Fitting a minibinder to a DtxR family regulator

How can a small protein grip a helical surface where charged and oily groups sit side by side? Covering an oily group helps, but covering a charge strips away its water, a cost that a polar partner usually has to repay. Our target is a Mn-dependent DtxR family transcriptional regulator from Amorphus, possibly just one domain of it.

Target sequence: MHLTDQEFDVLAALARLHNDHGEYIAADTLAGTVSGSDRRVVANVLHGLSDKQCVEFDDQDRVTITEAGAAALKAI

Starting binder, 93 residues: SMEEVKRKFKEFEKRTEEVIEELKRRANGKNAPSQLEKIKIAKNLVKEVKKAVDAGFKVTLRIRRDGDWAVLTAVYVDEKGKLIPLIAHINLN

This is the structural model for those sequences.
């Protein structure tokens, strides 16, 4: 699995929030913790991560990291 | 190998010092306290990453520049199998 630098940064930020707050994190909350703070950019990155099966969305625009996402962060 | 991790950590330290120097270069009367706090954040991150490297964990390290932002990221798996991300998002202004 290859992640762009932006995808890696967003996914790592999600993993940190997951550790602190539990399974599902509001996409707006995540956007507030990522550089640039542009909600639309983060949303596009999250959709790219979802296409790569590294995150899952629920019905309430909340997102969680998957096992594939965790593995992608551990890749060197 | 842990030799490669240690080599990458030394590069991470060097690149983080470059971020710190840029924060200093951009400091002015308006932002000096903020720049000092950002320098502390960067130094604390490196200290925490060093602890993980010294403990023998295989840490994945990245530094990215995105305009006026520097993003410093370290990820490792701790002794309990938990994924640990260490992250600093630093606006250089």
């Amino acid at each position: 699995m290859h992640l762009t630098d932006q995808e890696f940064d967003v996914l790592a930020a999600l993993a940190r929030l997951h550790n602190d707050h539990g399974e599902y994190i509001a996409a707006d909350t995540l956007a507030g913790t990522v550089s640039g703070s542009d909600r639309r950019v983060v949303a596009n990155v999250l959709h790219g991560l979802s296409d790569k099966q590294c995150v899952e969305f629920d019905d309430q625009d909340r997102v969680t990291i998957t096992e594939a996402g965790a593995a992608a962060l551990k890749a060197i | 190998s842990m030799e490669e991790v240690k080599r990458k950590f030394k590069e991470f330290e060097k690149r983080t010092e470059e971020v710190i120097e840029e924060l200093k270069r951009r400091a002015n009367g308006k932002n000096a306290p903020s720049q000092l706090e950002k320098i502390k954040i960067a130094k604390n991150l490196v200290k925490e990453v060093k602890k993980a490297v010294d403990a023998g964990f295989k840490v994945t390290l990245r530094i990215r520049r995105d305009g006026d932002w520097a993003v410093l990221t370290a990820v490792y798996v701790d002794e309990k199998g938990k994924l640990i991300p260490l992250i600093a998002h630093i606006n250089l202004n």

Every structure here is computed, and every verdict on binding is a prediction drawn from a modelled interface rather than a measurement. Each mutant carries one swap in the binder and is compared with the reference, the best design so far. We begin with a binder that has no reliable placement on the target.

What is the expected affinity change with tryptophan in place of Ile87, on the binder's third strand? A decrease. Neither version docks convincingly, so there are no contacts to explain why.

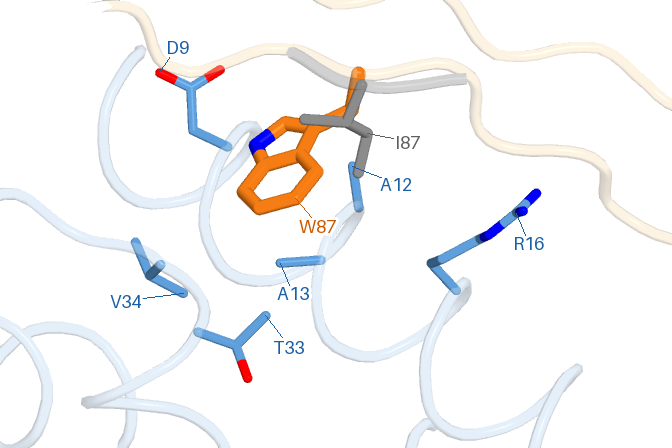
Tryptophan in place of Ile87 near target Asp9, Ala13 and Arg16, with the old side chain gray, the new one orange and target residues blue. The close-ups each come from a single predicted structure, whose polar contacts are dashed; the description keeps to bonds found in a majority of the models.

Does valine in place of His89, on the same strand, cost predicted affinity? No, it is about preserved. The binder's position stays uncertain, and we keep the reference.

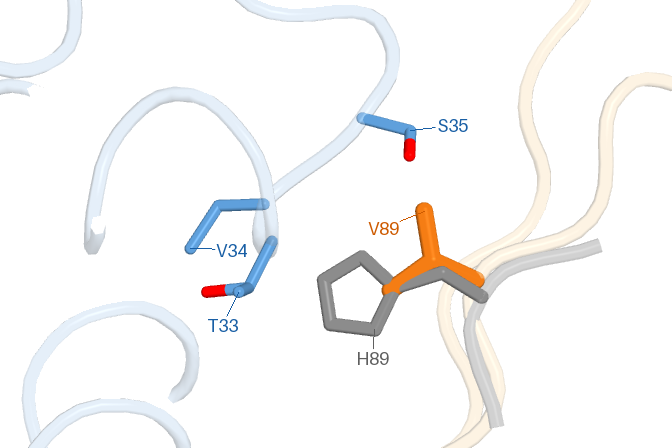
Valine in place of His89, with target Thr33, Val34 and Ser35.

Imagine methionine in place of Thr60, on the first strand. How would modelled affinity compare? It is roughly unchanged. A pose does emerge, with methionine against the target's Phe8, Lys74 and Ala75, but the swap is not kept.

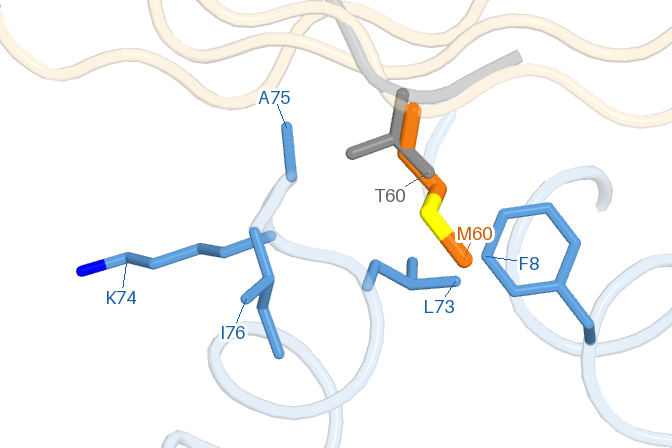
Methionine in place of Thr60, with target Phe8, Lys74 and Ala75.

What change is expected from glutamine in place of Ile87? An increase. The previously unplaced binder now settles, with glutamine hydrogen bonding to the backbone of target Asp9 and resting against target Arg16. Its amide plausibly supplies a polar partner that neither isoleucine nor tryptophan places well. This mutant becomes the reference.

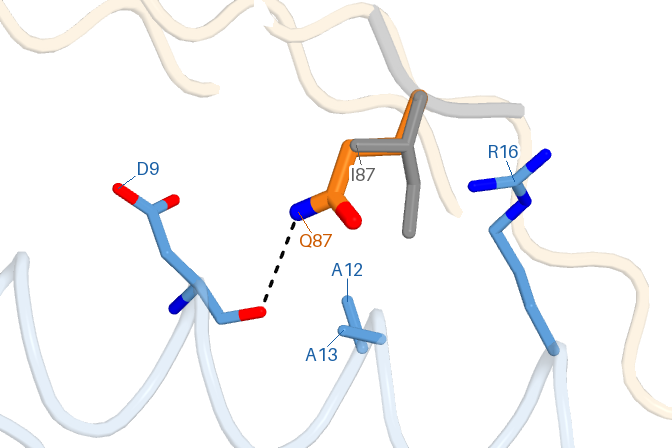
Glutamine in place of Ile87, with target Asp9 and Arg16.

Is predicted affinity lost with phenylalanine in place of Leu83, on the third strand? Yes, a great deal. Leucine lies against the target's Ala70 and Lys74 while its backbone hydrogen bonds to target Asn19. The mutant has no dependable pose, perhaps because a rigid ring fits poorly there.

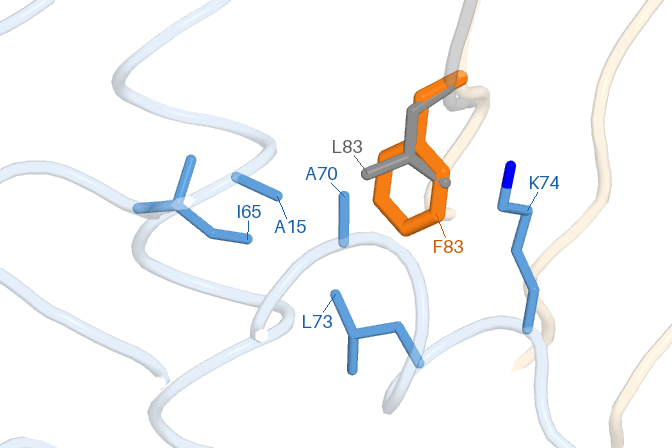
Phenylalanine in place of Leu83, with target Ala70, Leu73 and Lys74.

Suppose we put leucine in place of Arg64, on the first strand. How does computed affinity compare? It is far lower. Arginine reaches along the target's Asp5, Gln6 and Asp9, forming a salt bridge with the last. Leucine cannot pair with that charge, which may be why the docking becomes uncertain.

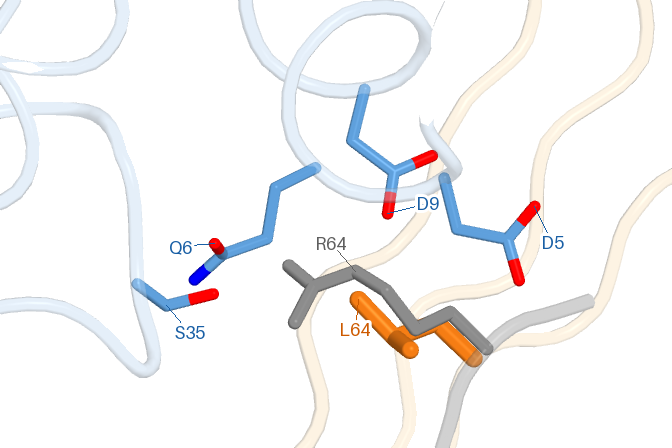
Leucine in place of Arg64, with target Asp5, Gln6 and Asp9.

What should we expect of affinity with tryptophan in place of Pro85, on the third strand? A large decrease. Proline nestles against the target's Ala15 and Arg16, whereas the mutant finds no convincing pose. The compact ring seems to suit this spot in a way the indole does not.

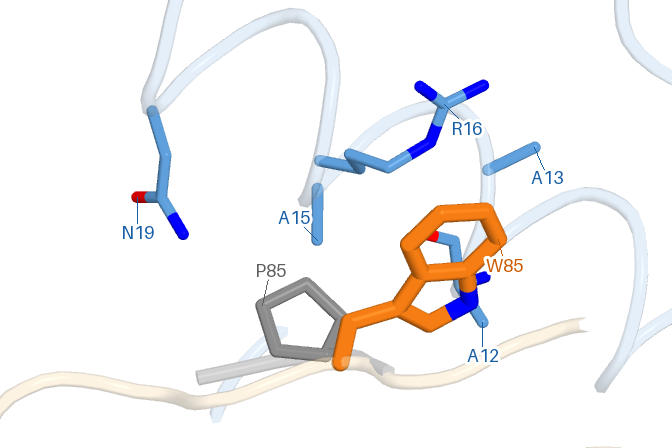
Tryptophan in place of Pro85, with target Ala12, Ala15 and Arg16.

Does glutamate in place of Val5, in the binder's first helix, lower predicted affinity? No, it stays about level. Valine only grazes target Ile76, and glutamate makes no lasting contact. Binder Gln87 also leaves target Arg16, at no evident cost.

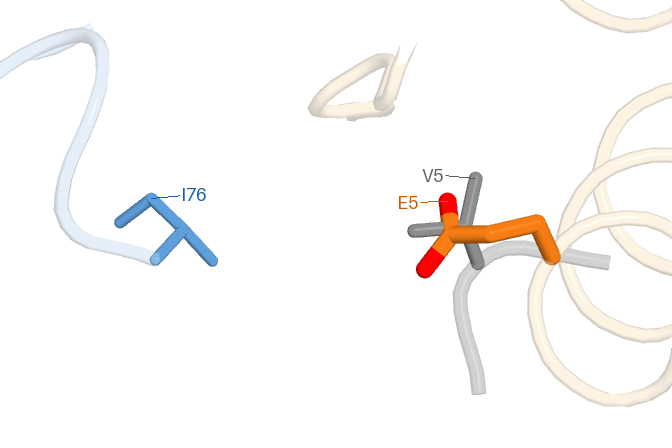
Glutamate in place of Val5, with target Ile76.

Now picture leucine in place of Val5. Where does modelled affinity stand? Again close to the reference. Leucine also fails to keep hold of the target, suggesting that this position contributes little. Valine stays.

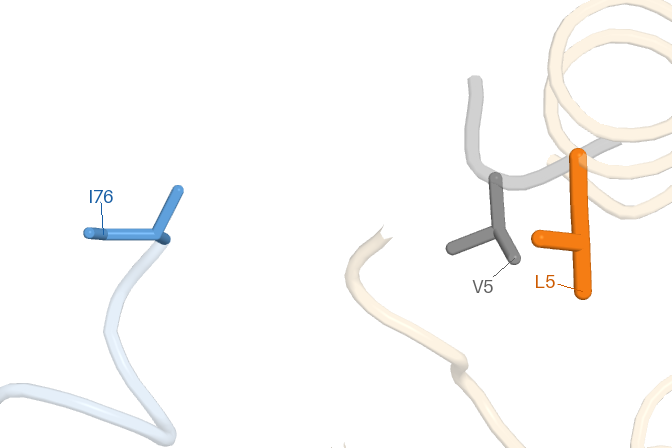
Leucine in place of Val5, with target Ile76.

What is the expected affinity change with isoleucine in place of Thr73, on the second strand? A large increase. Threonine touches target Phe8 and hydrogen bonds to target Asp9; isoleucine gives up that bond and packs against both. Elsewhere, binder Gln87 gains a hydrogen bond to target Asp9, Arg62 gains one to the backbone of target Leu3, and Pro85 reaches target Ala12. Binder Val71 stops packing against target Asp9, as does Gln87 against target Arg16. Probably the oilier side chain covers the aromatic ring better while glutamine looks after the acid. This is our new reference.

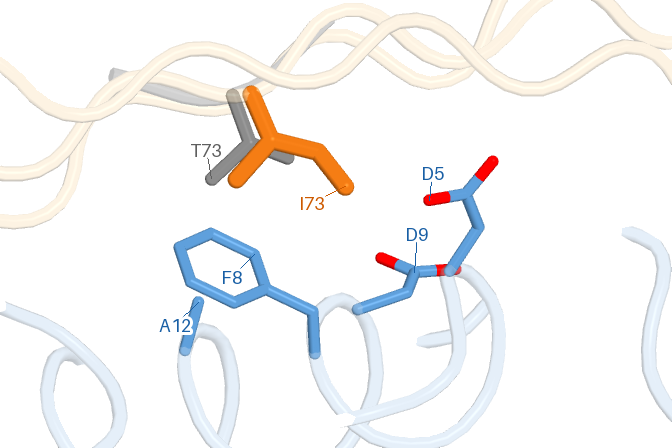
Isoleucine in place of Thr73, with target Phe8, Asp9 and Ala12.

Does alanine in place of Pro85 sacrifice predicted affinity? Yes, heavily. Proline now contacts the target's Ala12, Ala15 and Arg16, and without it the pose is unreliable. Since larger and smaller replacements both suffer, proline's particular shape or backbone restraint probably matters.

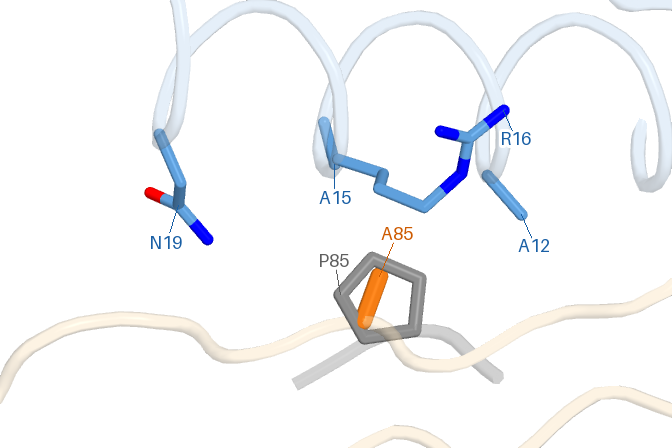
Alanine in place of Pro85, with target Ala12, Ala15 and Arg16.

Consider isoleucine in place of Val75, on the second strand. How would computed affinity compare? It is much lower. Valine sits against the target's Phe8 and Leu73, and one extra carbon leaves the binder without a clear placement. The packing may simply have no room to spare.

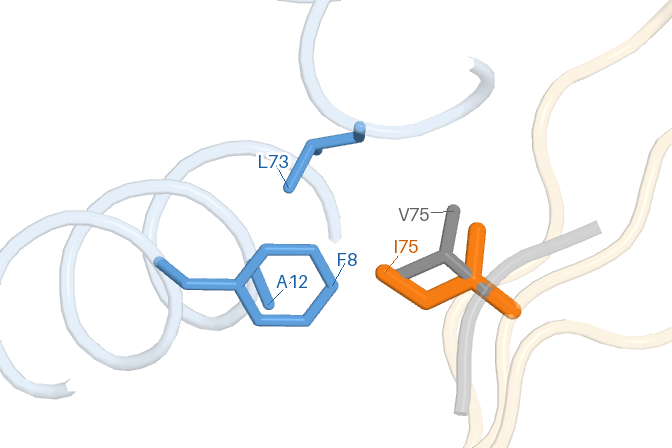
Isoleucine in place of Val75, with target Phe8 and Leu73.

What does the prediction say about asparagine in place of Asp66, on the first strand? Affinity drops sharply, and the pose is no longer trustworthy. Aspartate merely brushes target Gly36, so its contacts do not explain the loss.

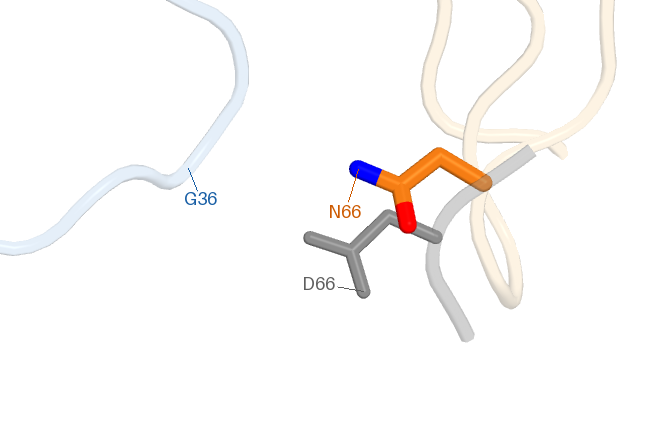
Asparagine in place of Asp66, with target Gly36.

Is affinity expected to fall with asparagine in place of Arg64? Yes, steeply. Arginine's salt bridge to target Asp9 and its packing on target Asp5 and Gln6 give way to uncertain docking. Taken with leucine, this suggests a need for length and positive charge, beyond polarity alone.

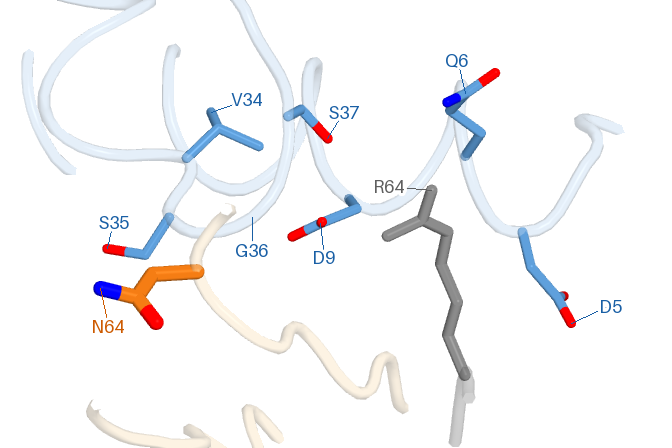
Asparagine in place of Arg64, laid onto the earlier design's pose, with target Asp5, Gln6 and Asp9.

Imagine proline in place of Gln87. How would modelled affinity compare? It is far below the reference. Glutamine by now hydrogen bonds to the target's Asp9, Ala13 backbone and Arg16, and packs against its Ala12 and Ala13. Proline, with no hydrogen to donate, only leans on Arg16. Binder Ile73 picks up target Ala12, but binder Thr60 loses target Phe8 and its bonds to the backbone of target Leu73 and Lys74. The missing amide likely matters, though proline may also distort the strand.

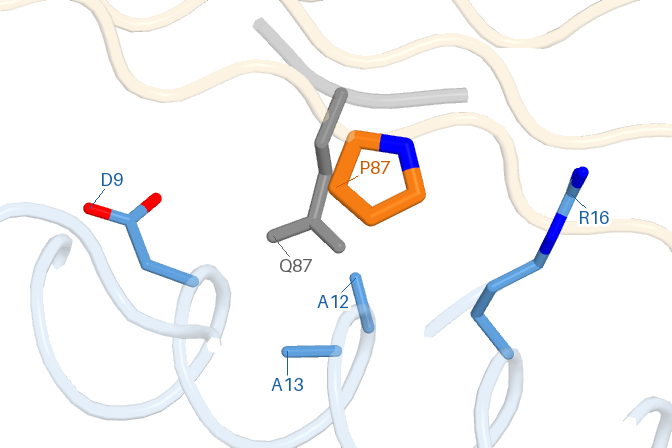
Proline in place of Gln87, with target Asp9, Ala13 and Arg16.

What affinity change is expected with arginine in place of His89? An increase. Histidine hydrogen bonds to target Asp9; arginine makes that a salt bridge, adds a hydrogen bond to the backbone of target Thr33, and still packs against target Val34 and Ser35. Binder Gln87 loses its bond to target Arg16. Charge pairing plausibly brings the gain, something valine could not offer in the earlier, unplaced binder. We carry arginine forward.

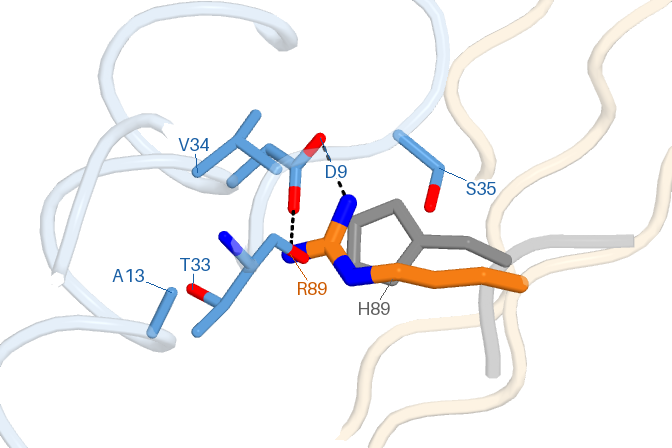
Arginine in place of His89, with target Asp9, Thr33, Val34 and Ser35.

Does alanine in place of Thr60 give up predicted affinity? No, it gains some. Threonine's hydrogen bonds to the backbone of target Leu73, Lys74 and Ala75 vanish, while contact with target Phe8 remains. The binder's Glu4 and Val5 now pack against target Ile76, and its Lys8 bonds to that residue's backbone. A smaller side chain may let the binder's helix approach, whereas long methionine brought no gain in the starting design. We keep this swap too.

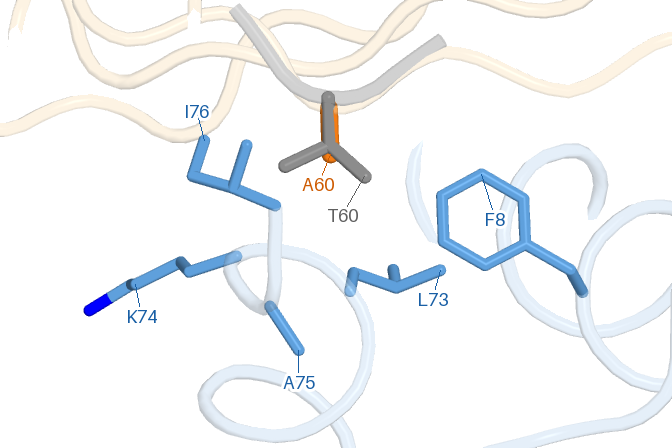
Alanine in place of Thr60, with target Phe8, Leu73, Lys74, Ala75 and Ile76.

That mutant is the best overall. It combines Ala60, Ile73, Gln87 and Arg89, has a confidently modelled interface, and is predicted to bind far better than the start.

Final binder: SMEEVKRKFKEFEKRTEEVIEELKRRANGKNAPSQLEKIKIAKNLVKEVKKAVDAGFKVALRIRRDGDWAVLIAVYVDEKGKLIPLQARINLN

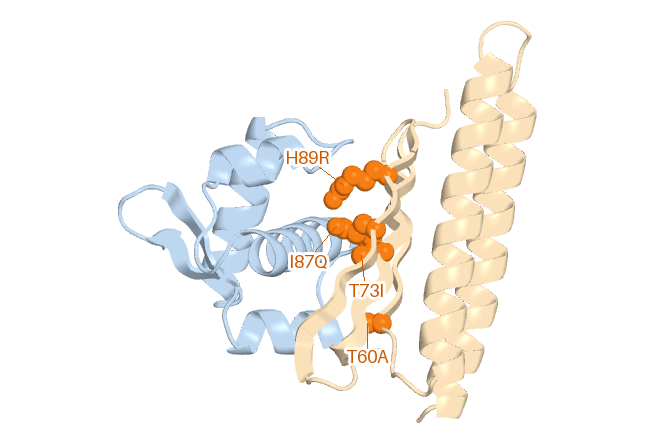
The final complex, with the target pale blue, the binder pale orange and side chains that differ from the start as orange spheres.

So what does this target want? The predictions favor surrounding its Asp9 with long polar side chains from the binder: arginines at 64 and 89 for salt bridges, and glutamine at 87 for hydrogen bonds. Over the target's Phe8 they favor closely fitted nonpolar groups, namely alanine at 60, isoleucine at 73 and valine at 75. They also favor keeping binder Pro85 against target Ala12, Ala15 and Arg16, binder Leu83 against target Ala70 and Lys74, and binder Asp66 for reasons that remain unclear.

And what do they discourage? Extra bulk at binder positions 75, 83 and 85, trimming Pro85 to alanine, tryptophan or proline at 87, and shorter, neutral residues at 64. Binder position 5, at the edge of the interface, tolerates both replacements tried.